# Side-chain changes in a minibinder against a DUF5615 domain-containing protein

The starting design was an 89-residue minibinder that laid four β-strands against helices and a connecting loop of its target, a DUF5615 domain-containing protein from a Poribacteria bacterium.

Target sequence: MRLLADENFNRIEVEMLRSRGHDLVWIEEETPGIDDQMVLSRATSEGRVLLTSDKGHFGRLIFRHKQKAPFGVILFRVRRDNRSPSEVAQIMANVVESRSDWTENFFVVHNENDIQQRPMPS

Starting binder sequence: MSFERVFERLKEVLKELLKGGVYIIVEVDNFKLALMLDEEKGEVQIYIYSKKTKKKLQVKIKAPGKSYKIALESLLEKREEIRKFVEEN

Backbone model:
């Protein structure tokens, strides 16, 4: 799957996704510190699903400022308090692989069985 | 020398962006350049990153109606800020 991970991902999560065969661009590797508007624009331009753990920034861009995200956004809100970094990365990878179409929706993911979906604004 | 190559490349990419792009990323020497058009605001965001020093510069220029003439004038107003960053990084 074509993915874009924001700067808040860590290397364990990125490497897990890549080892599963996903084509992942990681902002921290490529363009550290770039504004979230440009991150979202890259995801659109390159046909990538945006993966983020940042609760507020991309939601504001999409729902308040109407910036387009046609390939979809997945906001991971996975609890880390009783999980190793590898376990968190596995949950993220399993969720990404749980469906083939993330387009036109903003998803909030707490775990593999708790995925909330919100349509992108028109 | 790097400044001249970076600035010339910025002008080329800006022209291409305004012809129908939304987002363009290129490399010049040790720099990554990313340009994004915000058509609704009539602006272009420019990101310049040094792979050597790991420092970034981000500037915003005017591009109302996707006019290259106005955008180039706005880019030229940023010329010294960009030159200083490129020469220091």
């Amino acid at each position: 799957m074509r993915l874009l991970a924001d700067e808040n991902f860590n290397r364990i999560e990125v490497e897990m996704l890549r080892s599963r065969g996903h084509d992942l661009v990681w902002i921290e590797e490529e363009t550290p510190g770039i504004d979230d508007q440009m991150v979202l624009s890259r995801a659109t331009s390159e046909g990538r699903v945006l993966l983020t753990s940042d609760k507020g920034h991309f939601g504001r861009l999409i729902f308040r400022h109407k910036q387009k995200a046609p390939f979809g956004v997945i906001l991971f809100r996975v609890r880390r308090d009783n999980r190793s970094p590898s376990e968190v990365a596995q949950i993220m990878a399993n969720v990404v692989e749980s469906r083939s179409d993330w387009t036109e929706n903003f998803f909030v993911v707490h775990n593999e069985n708790d995925i909330q979906q919100r349509p992108m604004p028109s | 020398m790097s400044f001249e190559r970076v600035f010339e490349r910025l002008k080329e990419v800006l022209k291409e962006l305004l012809k129908g792009g939304v987002y363009i990323i290129v490399e010049v020497d040790n720099f990554k350049l990313a340009l994004m058009l915000d058509e609704e605001k009539g602006e272009v965001q420019i990101y310049i990153y040094s792979k050597k020093t790991k420092k970034k510069l981000q500037v915003k220029i005017k591009a109302p109606g996707k006019s290259y003439k106005i955008a180039l004038e706005s880019l030229l107003e940023k010329r010294e800020e960009i030159r200083k960053f490129v020469e220091e990084n």

The binder's Tyr23, Met36 and Gln45 gathered around target Met38 on one helix, while its Lys32 formed a salt bridge with target Glu30 on another. Binder Tyr47, Tyr49, Lys56 and Gln58 lined the intervening target loop, Thr31 to Asp35. All structures and outcomes were computed, and none was measured. Each variant was made from the best design so far, the incumbent, and compared with it.

## Histidine in place of Tyr23 and glycine in place of Lys32

This variant was predicted to lose much of the starting design's affinity. Tyr23 had rested on target Met38, Ser41 and Arg42, and Lys32 had held both the backbone and side chain of target Glu30. The altered binder could not be placed reliably, and neither change could be blamed alone.

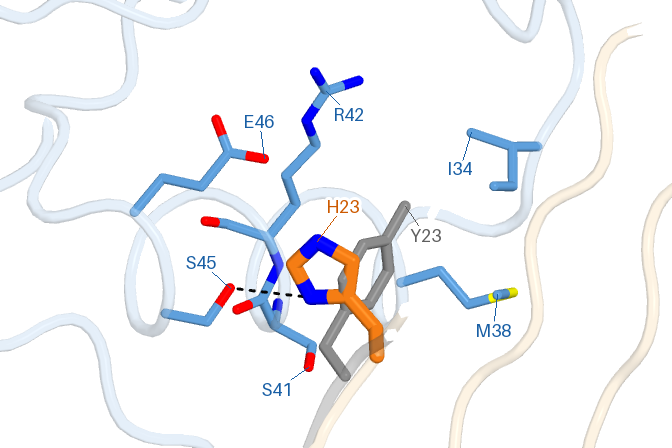
Histidine (orange) in place of binder Tyr23 (gray), with target residues in blue, including Met38, Ser41 and Arg42. Here and below, any dashes link polar atoms that lie close in one sampled model; the text counts only contacts that most of the models share.

## Leucine in place of Ile25

The leucine variant was expected to bind more avidly than the starting design. Isoleucine had only grazed target Thr31 and Arg42, whereas leucine settled against Thr31. The two side chains are isomers, so moving the branch away from the backbone probably improved the fit. This variant became the incumbent.

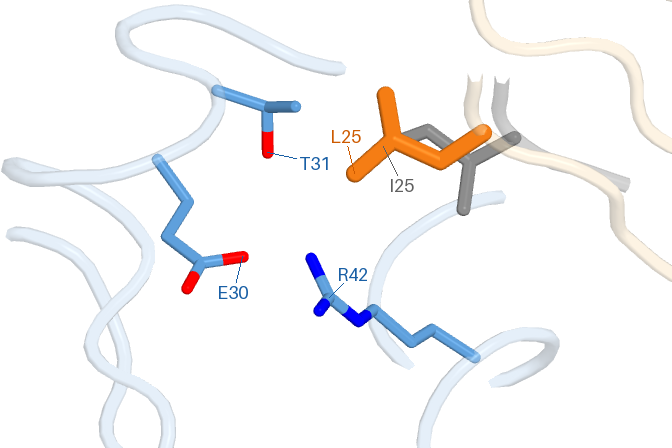
Leucine in place of binder Ile25, with target Glu30, Thr31 and Arg42.

## Tyrosine in place of Met36

With this change, the binder was predicted to bind far worse. Methionine had touched target Gln37, Met38 and Ser41, and tyrosine kept only the last two. Hydrogen bonds gained from binder Lys32 and Lys56 to the target backbone did not compensate. A rigid ring may follow this helical surface less well than a flexible chain, and Met36 was retained.

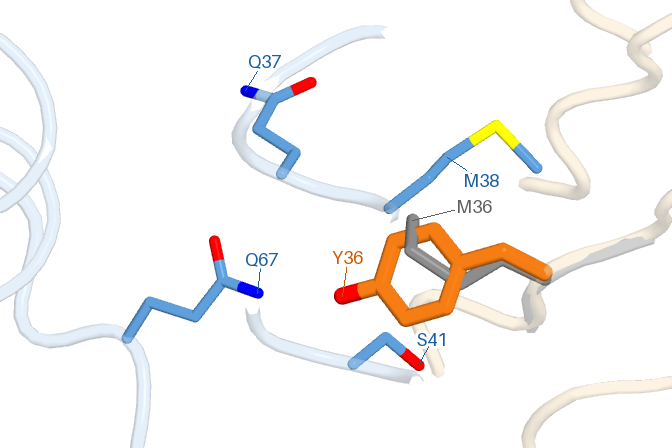
Tyrosine in place of binder Met36, with target Gln37, Met38 and Ser41.

## Tyrosine in place of Leu25 and phenylalanine in place of Gln58

As modelled, this variant engaged the target far less strongly than the incumbent did. Tyr25 still met target Thr31, but Phe58 exchanged glutamine's hydrogen bonds to target Asp35 for contact with neighbouring Ile34. Binder Gln45 and Tyr47 also lost hydrogen bonds to target Gln37 and Thr31, respectively, although Lys32 gained one to target Glu29. Disrupted polar contacts were a plausible cause, but the changes were not separated, and both were discarded.

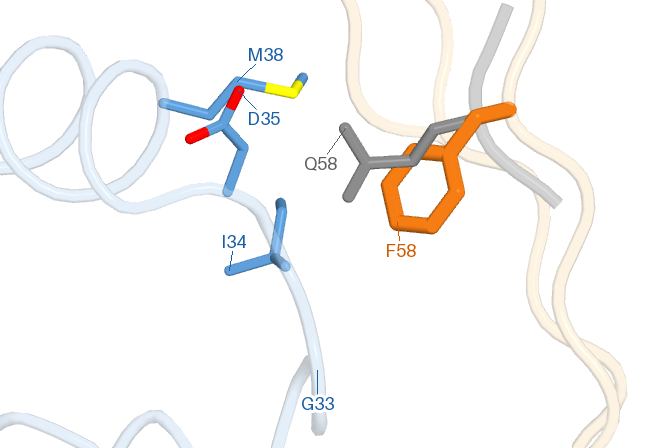
Phenylalanine in place of binder Gln58, with target Gly33, Ile34 and Asp35.

## Phenylalanine in place of Tyr23

The model suggested that this change left affinity higher than before. The ring still lay on target Met38, Ser41 and Arg42, and the residue's backbone now formed a hydrogen bond to target Ser45. Removing the hydroxyl may have let the strand sit more comfortably against the helix. Phe23 joined Leu25 in the incumbent.

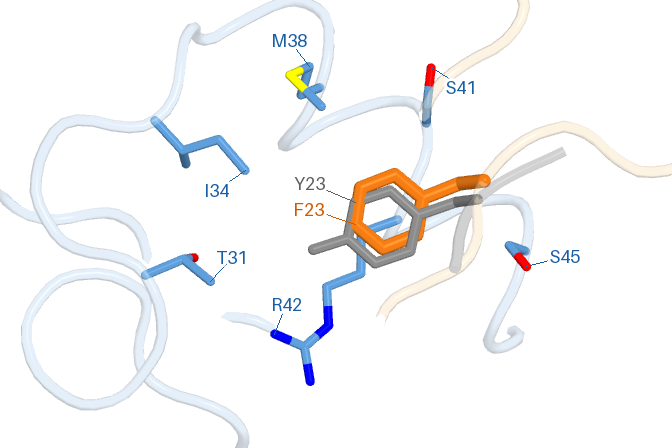
Phenylalanine in place of binder Tyr23, with target Met38, Ser41, Arg42 and Ser45.

## Valine in place of Leu37

The valine variant was predicted to keep roughly the incumbent's affinity. Neither residue made lasting contact with the target. Side chains alternate faces along a strand, so this one, following binder Met36, probably pointed away from the interface. Leu37 stayed.

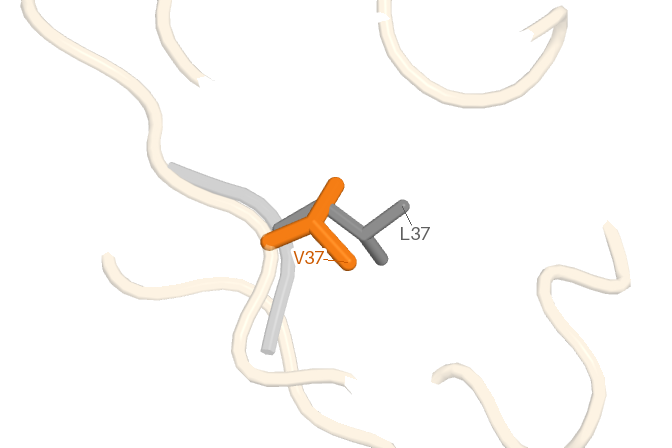
Valine in place of binder Leu37, with no target residue near enough to draw.

## Phenylalanine in place of both Ala34 and Tyr47

This variant was expected to bind far less avidly than the incumbent, and no dependable bound arrangement emerged. Ala34 had brushed target Ile34 and Met38, while Tyr47 had covered both and hydrogen-bonded to the backbone of target Thr31 and Pro32. Crowding by the added ring, loss of the tyrosine hydroxyl, or both could have been responsible. Neither change was kept.

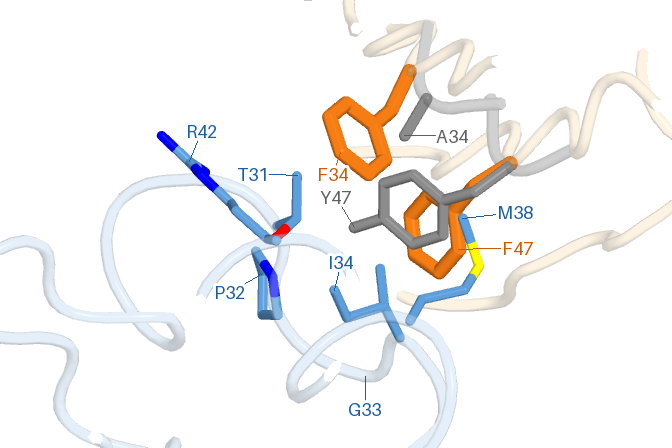
Phenylalanine in place of binder Ala34 and Tyr47, with target Thr31, Pro32, Ile34 and Met38.

## Glutamine in place of Leu25

When glutamine was introduced, predicted binding became far worse. It formed a hydrogen bond to target Arg42 but gave up leucine's packing against target Thr31. An amide must shed water to enter an interface, and the new bond probably failed to repay that cost and the lost packing. Leu25 remained.

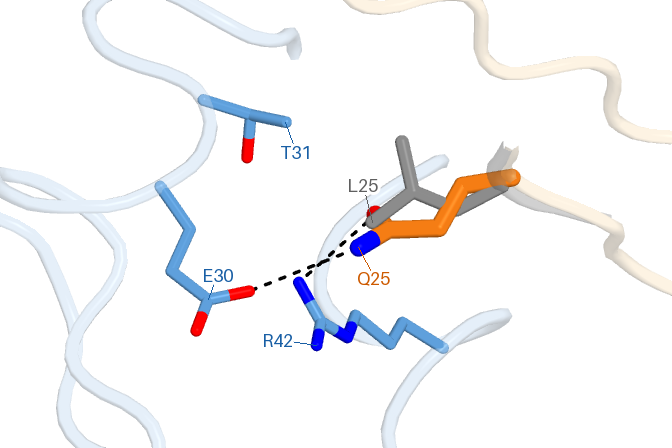
Glutamine in place of binder Leu25, with target Glu30, Thr31 and Arg42.

## Tyrosine in place of Asp38 and phenylalanine in place of Gln58

In the prediction, this variant engaged the target much less strongly than the incumbent did. Asp38 had only skimmed target Gln37, and tyrosine found no consistent partner. Phe58 reduced a hydrogen bond with target Asp35 to a glancing contact. Both variants carrying Phe58 had thus been rejected, which suggested, without isolating the effect, that this position suited a polar side chain.

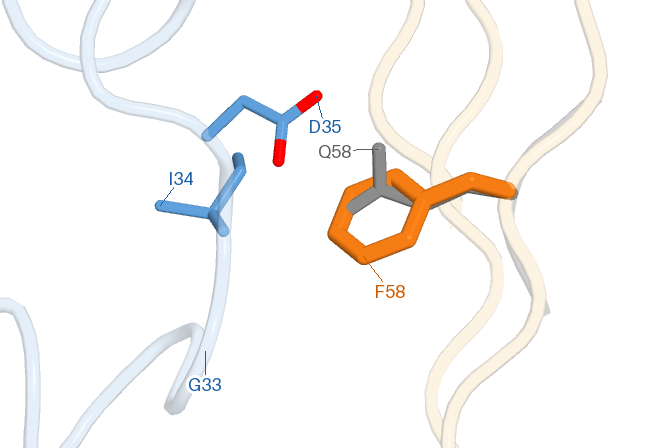
Phenylalanine in place of binder Gln58, with target Gly33, Ile34 and Asp35.

## Valine in place of Gln45 and glutamate in place of Tyr47

The model suggested that these changes left affinity far lower, and it gave no trustworthy placement. Both original residues had touched target Met38. Valine shortened the reach of one, while glutamate replaced the ring of the other with a negative charge near an acidic stretch of the target. Either could have mattered, and the incumbent stood.

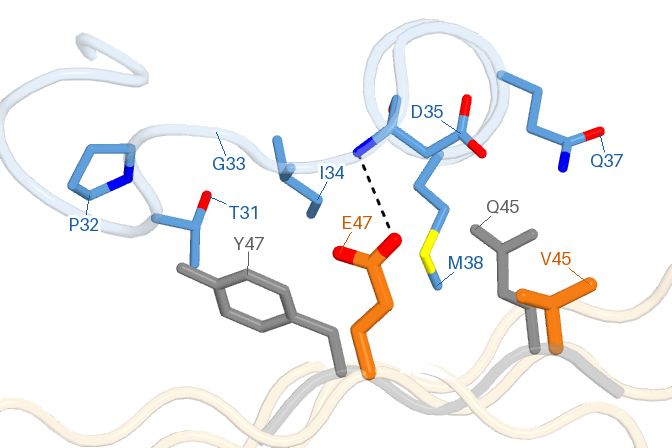
Valine in place of binder Gln45 and glutamate in place of Tyr47, with target Thr31, Pro32, Asp35 and Met38.

## Valine in place of Met36

This variant was predicted to lose a great deal of affinity. Like tyrosine, valine kept contact with target Met38 and Ser41 but missed Gln37. Binder Phe23 also lost its hold on target Met38, Ser41 and Ser45, while Lys32 and Lys56 again gained hydrogen bonds to the target backbone. Since a larger and a smaller residue both fared badly, methionine's reach and flexibility appeared to matter, and it was kept.

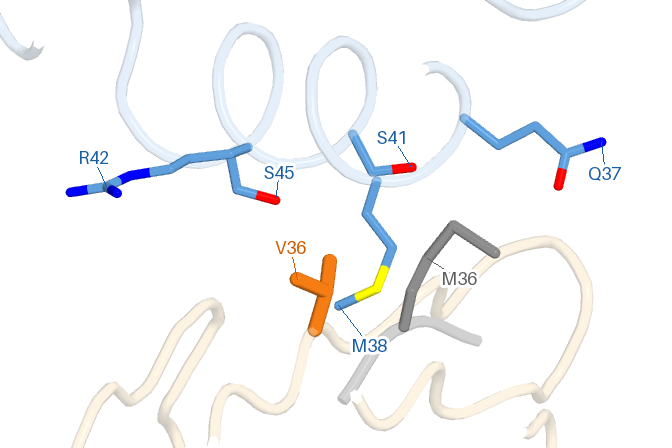
Valine in place of binder Met36, with target Gln37, Met38 and Ser41.

## Aspartate in place of Ala34 and alanine in place of Lys56

This variant was expected to bind much less avidly, and its position on the target was uncertain. Aspartate would have put a charge beside the nonpolar target residues Ile34 and Met38, while alanine removed the long side chain that had rested on target Gly33. Their separate contributions were unknown, and both were dropped.

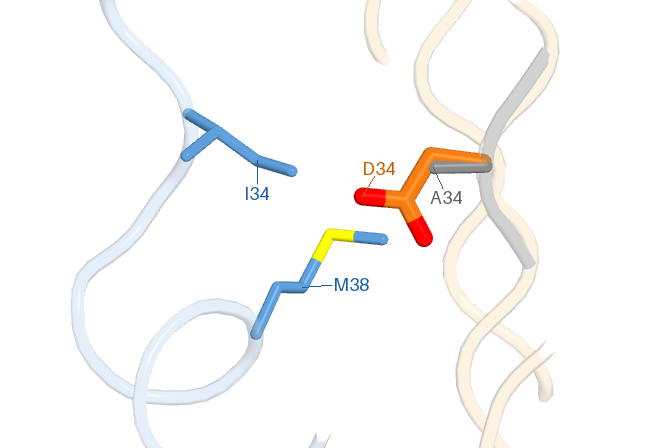
Aspartate in place of binder Ala34, superimposed on the earlier design's pose, with target Ile34 and Met38.

## Leucine in place of Val22 and methionine in place of Gln45

With both changes made, the binder was predicted to bind better. Leu22, in a binder loop, kept valine's contact with target Ser41 and also reached Thr44. Met45 spread across target Asp35, Gln37 and Met38, where the incumbent's glutamine had touched only Met38. The broader packing apparently outweighed the loss of the hydrogen bond from binder Phe23 to target Ser45. Both changes entered the incumbent, though neither could be credited alone.

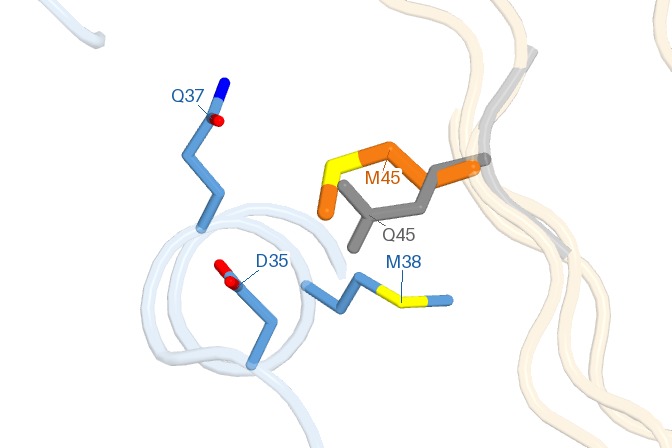
Methionine in place of binder Gln45, with target Asp35, Gln37 and Met38.

## Aspartate in place of Leu25 and histidine in place of Lys32

As computed, this variant engaged the target far less strongly than the incumbent did, and it yielded no convincing complex. Leu25 had lain against target Thr31, and Lys32 had hydrogen-bonded to the backbone of target Glu30. Adding an acid and removing a positive charge near that glutamate was plausibly unfavorable, and the pair was set aside.

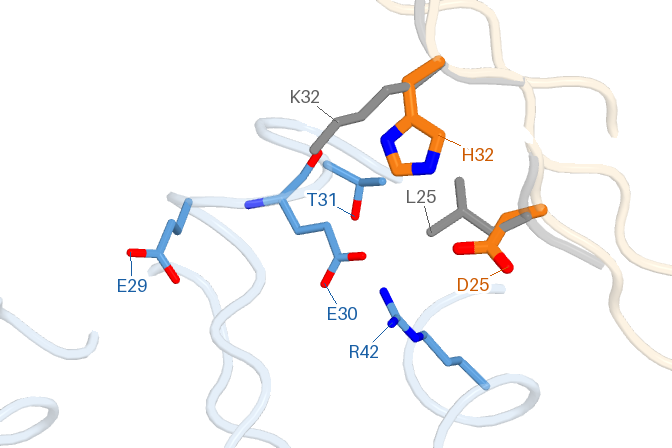
Aspartate in place of binder Leu25 and histidine in place of Lys32, superimposed on the earlier design's pose, with target Glu29, Glu30, Thr31 and Arg42.

## Leucine in place of Lys56

The model suggested that leucine left affinity lower than before. It touched target Gly33 as lysine had, so the local contacts did not explain the result. Elsewhere, binder Asp38 lost a hydrogen bond to target Gln37. Lys56 was retained.

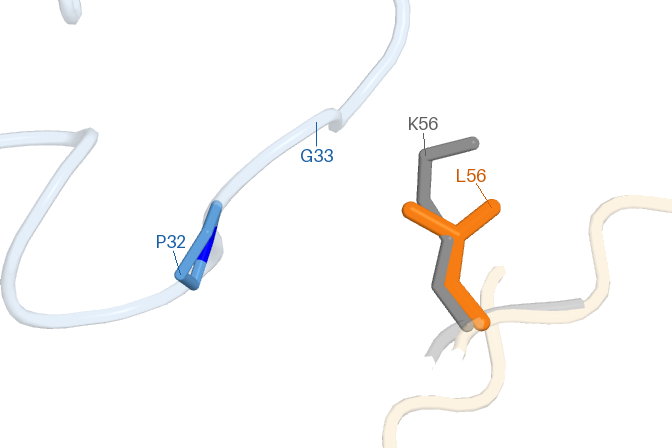
Leucine in place of binder Lys56, with target Pro32 and Gly33.

## Glutamate in place of Lys56

The glutamate variant was predicted to lose affinity. Lysine's packing against target Gly33 gave way to faint contact with Pro32 and Gly33, although binder Gln58 gained contact with target Ile34. Because neutral and acidic replacements both fell short, lysine's positive charge may have helped near this acidic region. The incumbent was unchanged.

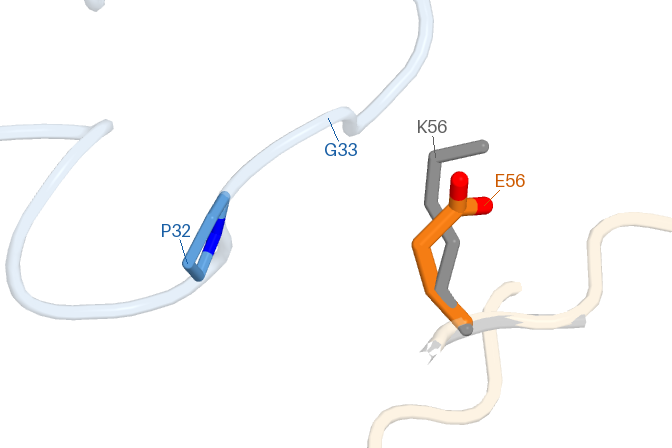
Glutamate in place of binder Lys56, with target Pro32 and Gly33.

## The design carrying Leu22, Phe23, Leu25 and Met45

The best design combined leucine in place of Val22, phenylalanine in place of Tyr23, leucine in place of Ile25 and methionine in place of Gln45. It was predicted to bind far better than the starting design, with a confidently modelled interface.

Final binder sequence: MSFERVFERLKEVLKELLKGGLFILVEVDNFKLALMLDEEKGEVMIYIYSKKTKKKLQVKIKAPGKSYKIALESLLEKREEIRKFVEEN

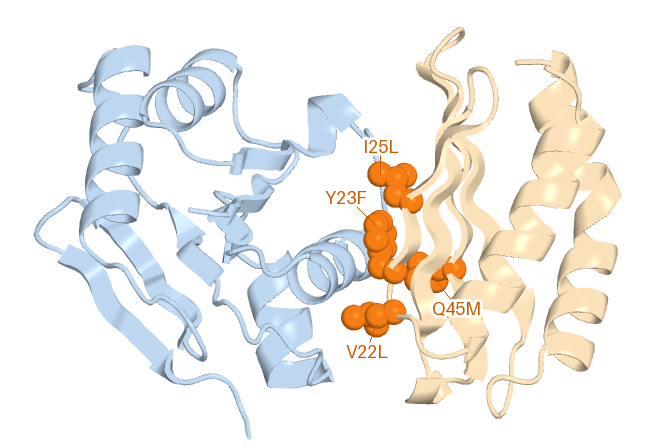
The final complex, with the target pale blue, the binder pale orange and side chains that differ from the start as orange spheres.

The predictions favored a nonpolar binder surface over the target helix from Gln37 to Thr44: phenylalanine at position 23, flexible methionine at 36 and, as a pair, leucine at 22 and methionine at 45. Leucine at binder position 25 suited target Thr31. Along target Glu30 to Asp35, they favored keeping binder Lys56 and the hydrogen-bonding Lys32, Tyr47 and Gln58, although these last three were altered only in paired changes. They disfavored tyrosine or valine at binder position 36, glutamine at 25, leucine or glutamate at 56 and, less certainly, bulk or charge in place of binder Ala34.